Designing a minibinder against a leech caspase domain

The target, a caspase family p20 domain-containing protein from Helobdella robusta: SAYISETFKKLRFEVDIYEDLTTSELENVLLKYQRMDHSYYGAFVCCISSHGLYGDIVTKDGLIPILKITDFFSDSACPSLKKKPKMFFIQCCQKGC

The starting binder, 81 residues long: DEWEIFFARFADDSDGSFQIFFILNFDVSEELIEEVKDEIKEVKKKLKKSKNKKDKKELKFLLRILKSLAKILKKIYKKKN

Co-folded model of the target and the binder:
Amino acid sequence: SAYISETFKKLRFEVDIYEDLTTSELENVLLKYQRMDHSYYGAFVCCISSHGLYGDIVTKDGLIPILKITDFFSDSACPSLKKKPKMFFIQCCQKGC
Amino acid sequence: DEWEIFFARFADDSDGSFQIFFILNFDVSEELIEEVKDEIKEVKKKLKKSKNKKDKKELKFLLRILKSLAKILKKIYKKKN
Repeated sequence: SAYISETFKKLRFEVDIYEDLTTSELENVLLKYQRMDHSYYGAFVCCISSHGLYGDIVTKDGLIPILKITDFFSDSACPSLKKKPKMFFIQCCQKGC
Repeated sequence: DEWEIFFARFADDSDGSFQIFFILNFDVSEELIEEVKDEIKEVKKKLKKSKNKKDKKELKFLLRILKSLAKILKKIYKKKN
């Protein structure tokens, strides 16, 4: 994760990295960014690398639907991201994706 | 305005690790697009010189992210103009 962090910091992005999260821990992280005031930012990017099932991401202790993750940042759920690009880059195994 | 959500899925992660990255940026500009292109070149150089599998996997993922980001930023910039 050092290369990812270094590269995006060079591009002047704010970067936070989380590893080996349970479903509950992942939901808490998503909630943190949902509640954050994004007024300073022009876009939001979420990158996930994990095993996947079709439509789901495998966490340390279970599964979470990809749609649930993207729904955390809908216009109604996160108004300070309204009309801003929201980008989700997901890498998962081909057999589970 | 039509494309508020951009989604890209990349195959072939057999690592078993779970990682999540939240990246916030400040603004979309032609300058950012060019900076992303420069970082793509730098990551390609690092990937060629990489000697271990863990670094290669991270650099490959990073390269995929940067290429997709450049395409998305270009689409967003085109719609503004």

The site combines β-strands with a helix. The binder's first strand pairs with target residues Lys86 to Cys92. Its second runs between two target segments, Glu14 to Tyr18 and Gly42 to Ser49. Its two helices cover the target's N-terminal helix, including Tyr3, Ile4, Phe8 and Leu11.

All structures and effects on binding here are computed, not measured. Each design makes two substitutions in the current lead, initially the starting binder.

1. The binder takes proline in place of Ile5, which lies against target Lys86 and Phe88, and glutamate in place of Arg64, which hydrogen-bonds to target Gln91. Predicted affinity stays about level, and the lead stands. Pro5 only grazes target Lys86, and Glu64 finds no steady partner. New contacts elsewhere may offset these losses.

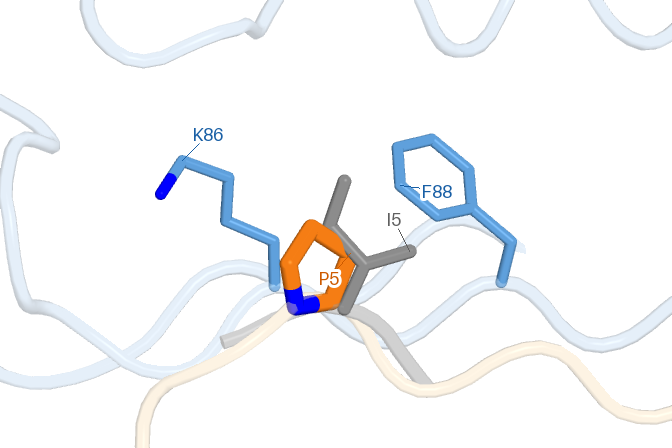
Proline in place of Ile5 near target Lys86 and Phe88, with the old side chain gray, the new one orange and target residues blue. Throughout, dashed lines are the polar contacts of just the one model drawn; a bond that most other predictions lack is treated as absent in the text.

2. This design has leucine in place of Ile23, which touches target Phe8, Phe13 and Val45, and methionine in place of Phe61, which touches target Ile4, Ile48, Ser49 and Gln91. Introduced together, they have little effect on predicted binding and are not kept. Leu23 additionally reaches target Val15, while Met61 loses both isoleucines, so gain and loss may cancel.

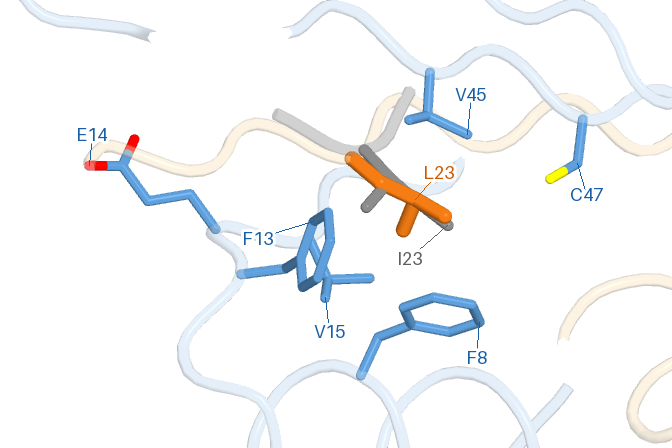
Leucine in place of Ile23, among target Phe8, Phe13, Val15 and Val45.

3. Next come phenylalanine in place of Arg9, which rests on target Cys92 and Cys97, and isoleucine in place of Gln19, which touches target Glu19 and bonds to the Ser49 backbone. Once both are made, the modelled interaction is roughly preserved, and the lead stays. Phe9 finds target Ile90, a suitably hydrophobic partner, but Ile19 loses the backbone bond and makes only glancing contacts.

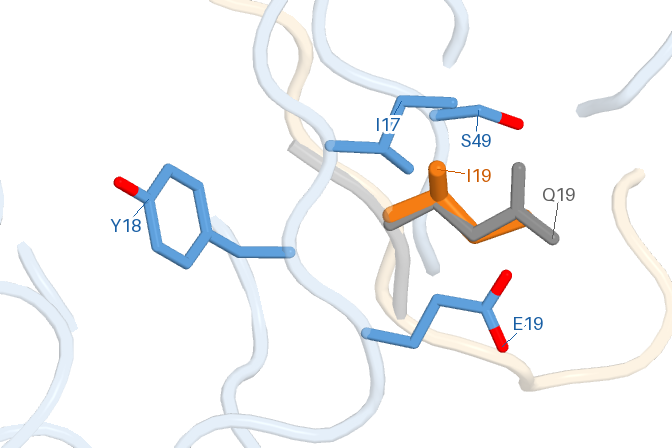
Isoleucine in place of Gln19, near target Ile17, Tyr18, Glu19 and Ser49.

4. Here we put lysine in place of Arg9, beside target Cys92 and Cys97, and methionine in place of Leu62, which sits on target Tyr3, Ile4, Thr7 and Phe8. The model suggests far lower affinity, and both are discarded. Lys9 keeps only target Cys92, and Met62 loses Phe8. Poorer hydrophobic packing may contribute, though these small changes hardly explain so large a fall.

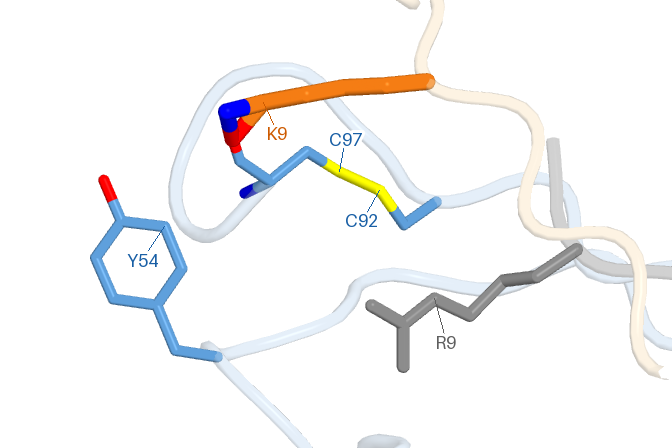
Lysine in place of Arg9, near target Cys92 and Cys97, with the old binder overlaid on the new pose.

5. Methionine in place of Leu62, on the target's N-terminal helix, now accompanies lysine in place of Ile65, which touches target Phe8, Cys47 and Phe89. Engineered into the current lead, they greatly loosen predicted binding and are dropped. The model cannot place the binder reliably, so new contacts are unknown. A charge in this hydrophobic pocket is plausibly costly, but Met62 is common to both steep declines.

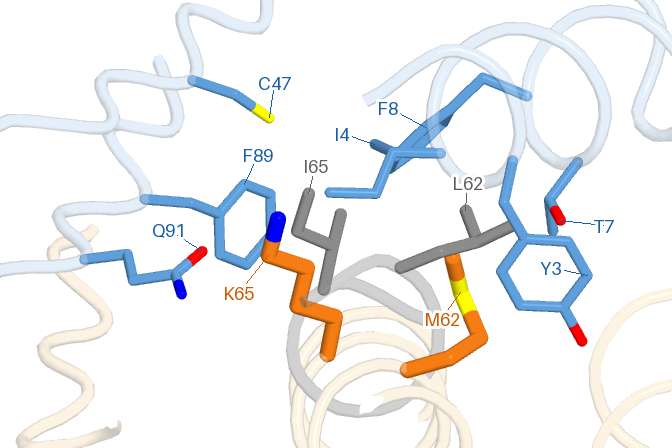
Methionine in place of Leu62 and lysine in place of Ile65, with target Ile4, Phe8, Cys47 and Phe89.

6. The substitutions are histidine in place of Asp12, backbone-paired with target Cys92, and tryptophan in place of Asp55, which hydrogen-bonds to target Tyr3. Predicted affinity goes down, so the lead stands. His12 keeps the pairing and adds a hydrogen bond to target Gln91. Trp55 touches target Tyr3 without bonding, and binder Glu58 loses contacts nearby, suggesting that the bulky ring disturbs this polar arrangement.

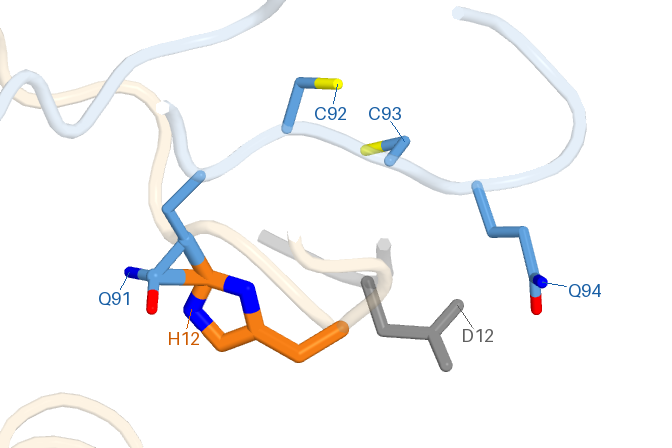
Histidine in place of Asp12, beside target Gln91 and Cys92.

7. This design combines lysine in place of Arg9, near target Cys92 and Cys97, with tyrosine in place of Leu66, which touches target Thr7 and Phe8. The pair impairs predicted binding and is set aside. Tyr66 hydrogen-bonds to target Thr7 and reaches Leu11, while Lys9 retains only Cys97. Lysine at position 9 has now accompanied two declines, though never alone.

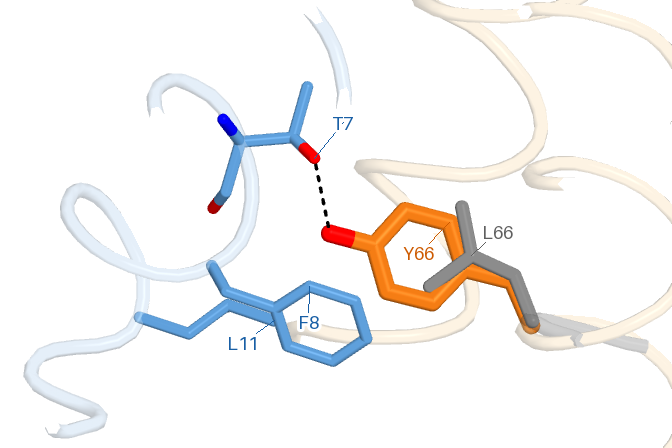
Tyrosine in place of Leu66, against target Thr7, Phe8 and Leu11.

8. The binder's first helix receives alanine in place of Leu32, which covers target Leu11 and Phe13, and isoleucine in place of Glu35, which forms a salt bridge with target Arg12. With these made, the modelled interaction is undermined, and neither is kept. Ala32 has no lasting contact, and Ile35 touches target Leu11. That probably cannot repay both lost hydrophobic cover and a lost charge pair.

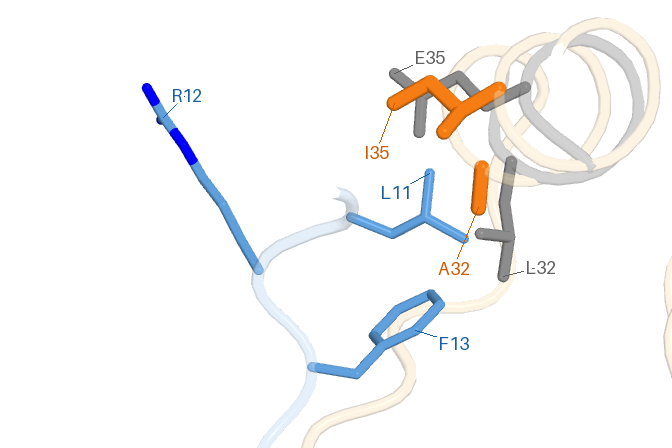
Isoleucine in place of Glu35 and alanine in place of Leu32, near target Leu11, Arg12 and Phe13.

9. Now phenylalanine in place of Arg9, beside target Cys92 and Cys97, joins leucine in place of Ile23, which touches target Phe8, Phe13 and Val45. The model suggests higher affinity, and this becomes the current lead. Phe9 meets target Ile66 and Ile90, and Leu23 adds Val15, so both plausibly improve hydrophobic packing. Each appeared earlier in a neutral pair, so neither earns the credit alone.

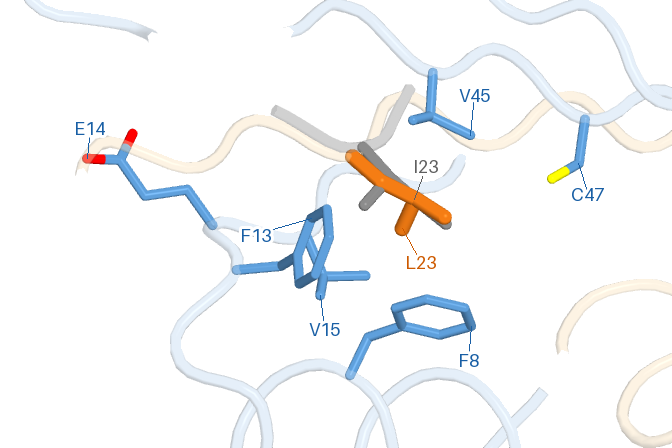
Leucine in place of Ile23, with target Phe8, Phe13, Val15 and Val45.

10. We put asparagine in place of Ile20, which contacts target Tyr18, Leu26, Cys46 and Ile48, and aspartate in place of Glu35, the partner of target Arg12. Built into the current lead, they loosen predicted binding and are discarded. Asn20 makes only faint contacts and loses its backbone bond to target Tyr18, while Asp35 loses the salt bridge. An amide probably suits the nonpolar pocket poorly, and aspartate may be too short.

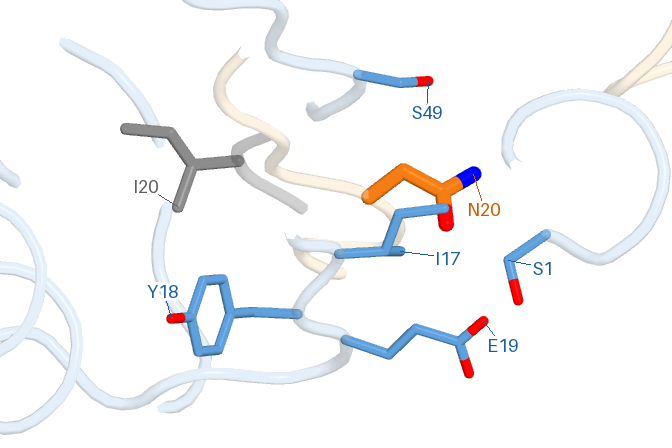
Asparagine in place of Ile20, near target Ile17 and Tyr18, with the old binder overlaid on the new pose.

11. This design has tyrosine in place of Phe10, which lies on target Phe89 and Gln91, and lysine in place of Glu39, which forms a salt bridge with target Lys10. Predicted affinity is essentially flat, and the lead stays. Tyr10 keeps the same contacts. Lys39 still touches target Thr7 and Leu11 but now faces a like charge, perhaps tolerable because water screens it.

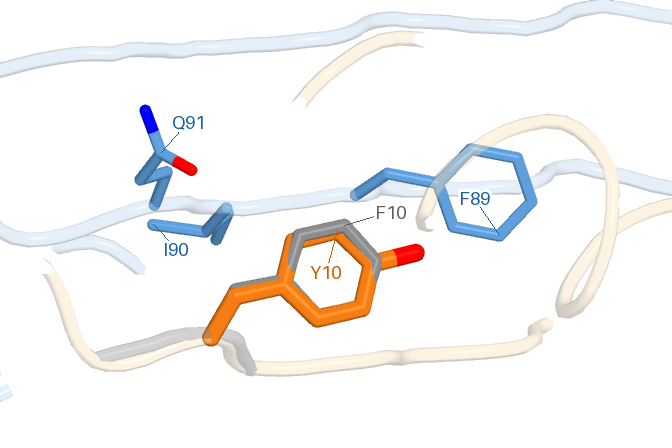
Tyrosine in place of Phe10, beside target Phe89, Ile90 and Gln91.

12. The binder's second strand takes isoleucine in place of Phe21, which touches target Ser1, Ile4, Ile17 and Cys47, and proline in place of Asn25, which hydrogen-bonds to the backbone of target Leu11 and Arg12. Together they improve predicted binding, giving a new lead. Ile21 keeps both target isoleucines and its Cys47 backbone bond. Pro25 gives up the asparagine's bonds but rests on target Phe13 and Ala43, still paired with Gly42. Isoleucine favors strands and proline may steady this strand's end, but their effects cannot be separated.

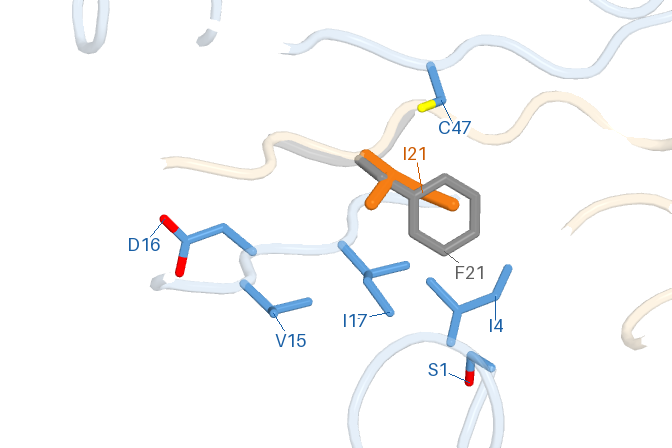
Isoleucine in place of Phe21, among target Ile4, Ile17 and Cys47.

13. Next are methionine in place of Ser17, which only brushes target Asp20, Ser49 and Ser50, and valine in place of Ile20, in the pocket by target Leu26 and Ile48. Once they are made, the modelled interaction weakens, and the lead stands. Met17 gains contacts with target Asp20, Ser50 and Thr59. Val20 leaves the pocket and pairs with target Cys47 instead of Tyr18, suggesting that the strand has slipped.

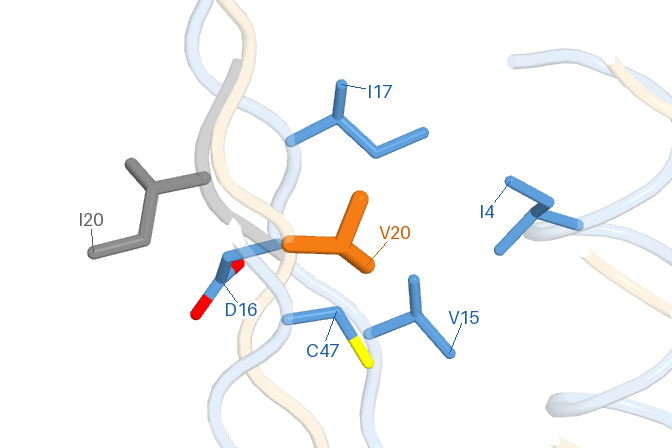
Valine in place of Ile20, near target Ile17 and Cys47, with the old binder overlaid on the new pose.

14. The binder receives tyrosine in place of Ala8, backbone-paired with target Phe88 and Ile90, and isoleucine in place of Ser14, which touches target Cys93. The model suggests lower affinity, so neither is retained. Ile14 adds target Ser50, Gln91 and Cys92. Tyr8 touches target Ile66 and Ile90 but loses both backbone bonds, perhaps because its ring cannot fit where the methyl group did.

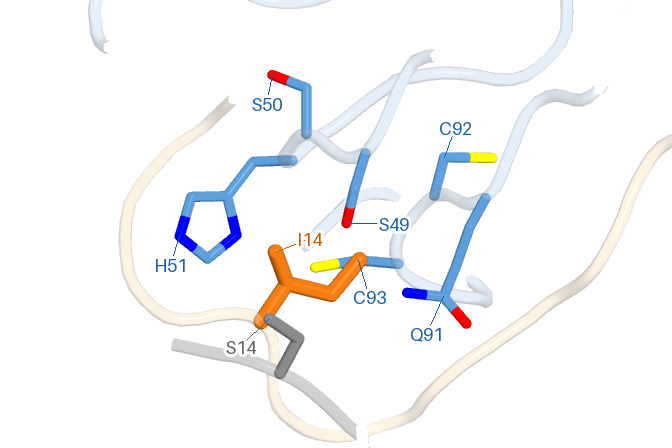
Isoleucine in place of Ser14, near target Ser50, Gln91, Cys92 and Cys93.

15. Here we have threonine in place of Phe6, which covers target Pro85 and Met87, and tyrosine in place of Leu24, which touches target Tyr33, Tyr41 and Phe44. These loosen predicted binding and are dropped. Tyr24 extends to target Glu14, Met36 and His38, whereas Thr6 keeps only its backbone bonds. The lost aromatic packing may outweigh the gains.

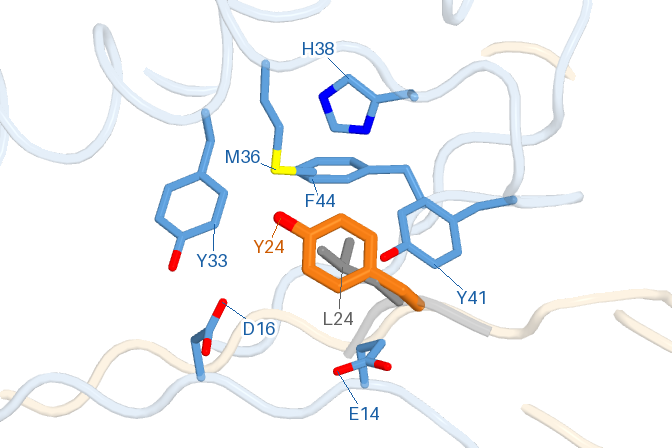
Tyrosine in place of Leu24, among target Tyr33, Met36, His38, Tyr41 and Phe44.

16. This design pairs isoleucine in place of Ala8, beside target Phe89, with valine in place of Ile20, by target Leu26 and Ile48. Predicted affinity falls, and the lead stays. Ile8 preserves the alanine's contacts, while Val20 again loses the pocket and pairs with target Cys47. The repetition points to valine, whose missing carbon may leave the strand poorly anchored.

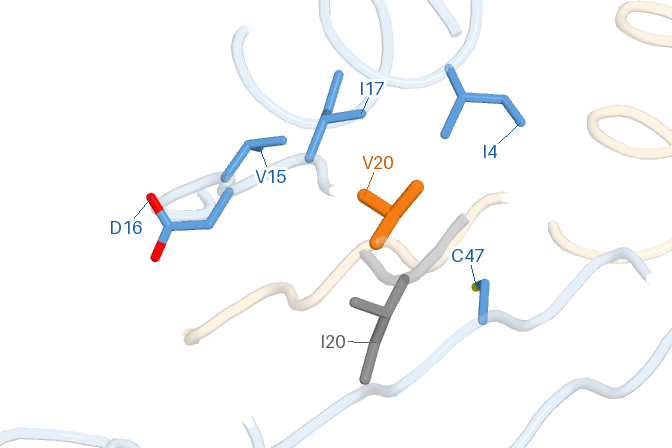
Valine in place of Ile20, beside target Ile17 and Cys47, with the old binder overlaid on the new pose.

17. We put leucine in place of Ile5, against target Lys86 and Phe88, and glutamine in place of Leu23, against target Phe8, Phe13, Val15 and Val45. The pair impairs predicted binding and is discarded. Leu5 keeps only target Phe88. Gln23 moves to target Glu14, Tyr33 and Tyr41, formerly partners of binder Leu24. The strand appears to shift, perhaps to avoid burying a polar group.

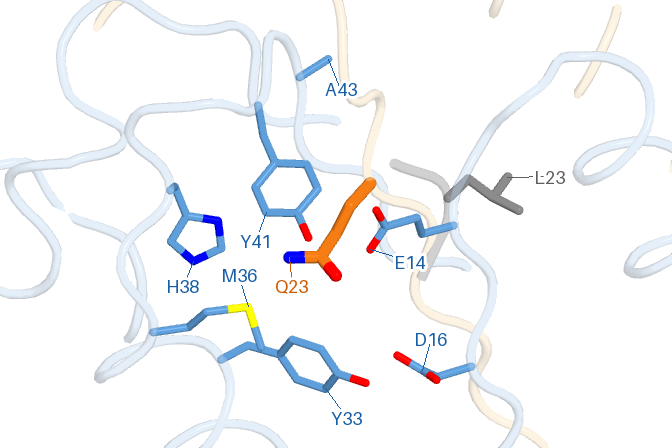
Glutamine in place of Leu23, near target Glu14, Tyr33 and Tyr41, with the old binder overlaid on the new pose.

18. The substitutions are valine in place of Ile5, beside target Lys86 and Phe88, and isoleucine in place of Phe18, which touches target Leu21, Leu26, Ser50, Ile57 and Thr59. With both made, the modelled interaction is about the same, and the lead is unchanged. Val5 keeps both partners, and Ile18 trades target Leu26 for Ile48 and Asp20. Both sites seem to accept a smaller hydrophobic side chain.

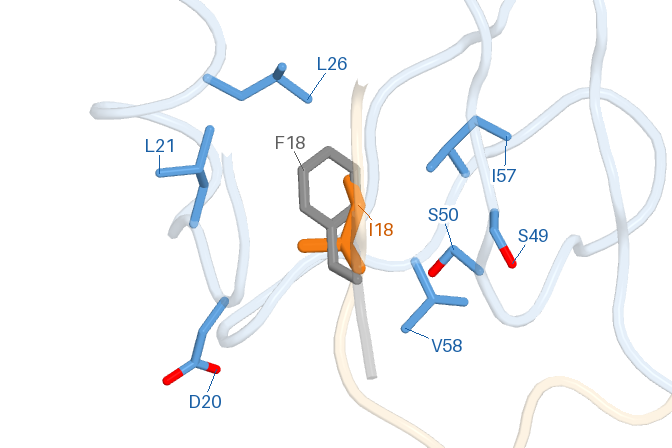
Isoleucine in place of Phe18, among target Asp20, Leu21, Leu26, Ser50 and Ile57.

19. This design has proline in place of Ala11, which touches target Gln94, and lysine in place of Glu58, which hydrogen-bonds to the backbone of target Ser1 through Ile4. The model leaves affinity about where it was, and neither is kept. Both new residues make only slight contact. Glutamate should suit the start of a helix better than lysine, so the tolerance is surprising, though new contacts from binder Asp12 may compensate.

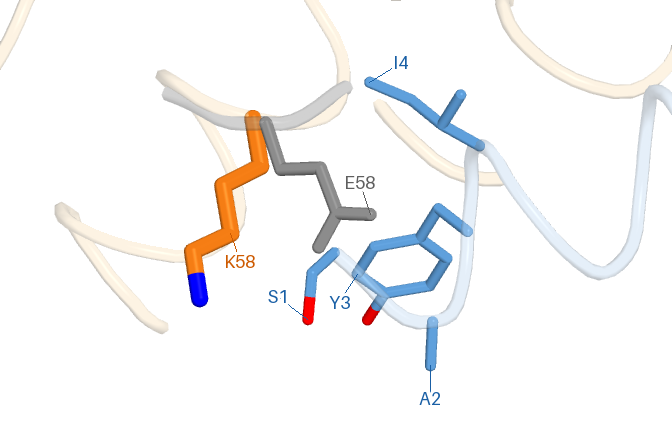
Lysine in place of Glu58, near target Ser1, Ala2, Tyr3 and Ile4.

The best design overall is design 12, which carries Phe9, Ile21, Leu23 and Pro25. It is predicted to bind better than the starting binder, with a confidently modelled interface.

Its sequence: DEWEIFFAFFADDSDGSFQIIFLLPFDVSEELIEEVKDEIKEVKKKLKKSKNKKDKKELKFLLRILKSLAKILKKIYKKKN

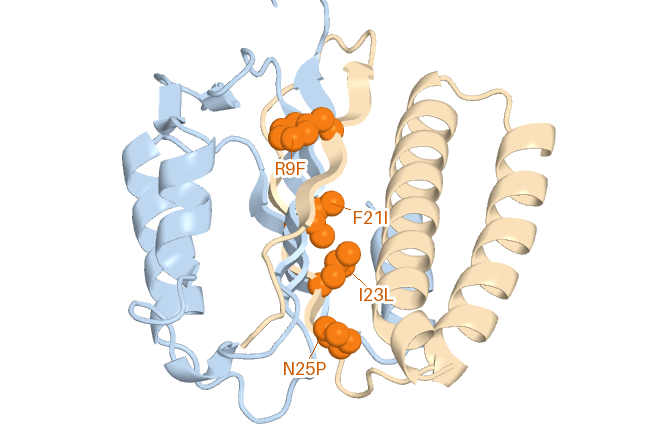
The final complex, with the target pale blue, the binder pale orange and side chains that differ from the start as orange spheres.

What does this target want? Substitutions came in pairs, so preferences at single positions remain inferences. The predictions favor two strands held in register by backbone bonds and hydrophobic side chains. On the binder's first strand, they favor phenylalanine at 6 over target Pro85 and Met87, alanine at 8, and phenylalanine at 9 against target Ile90. On the second, they favor isoleucine at 20 by target Leu26 and Ile48, isoleucine at 21, leucine at 23 by target Phe8 and Val15, and proline at 25.

In the binder's helices, they favor keeping Leu32, Leu62 and Ile65 over target Leu11, Phe13 and Phe8, with Glu35 and Asp55 as acidic residues near target Arg12 and Tyr3. Binder positions 5, 10, 11, 18, 39, 58, 61 and 64 appear more tolerant.

The predictions disfavor polar or charged side chains at binder positions 20, 23 and 65, smaller ones at 6, 20 and 32, large rings at 8 and 55, lysine at 9 and methionine at 62. Above all, they favor preserving strand pairing and hydrophobic anchors over gaining contacts at their expense.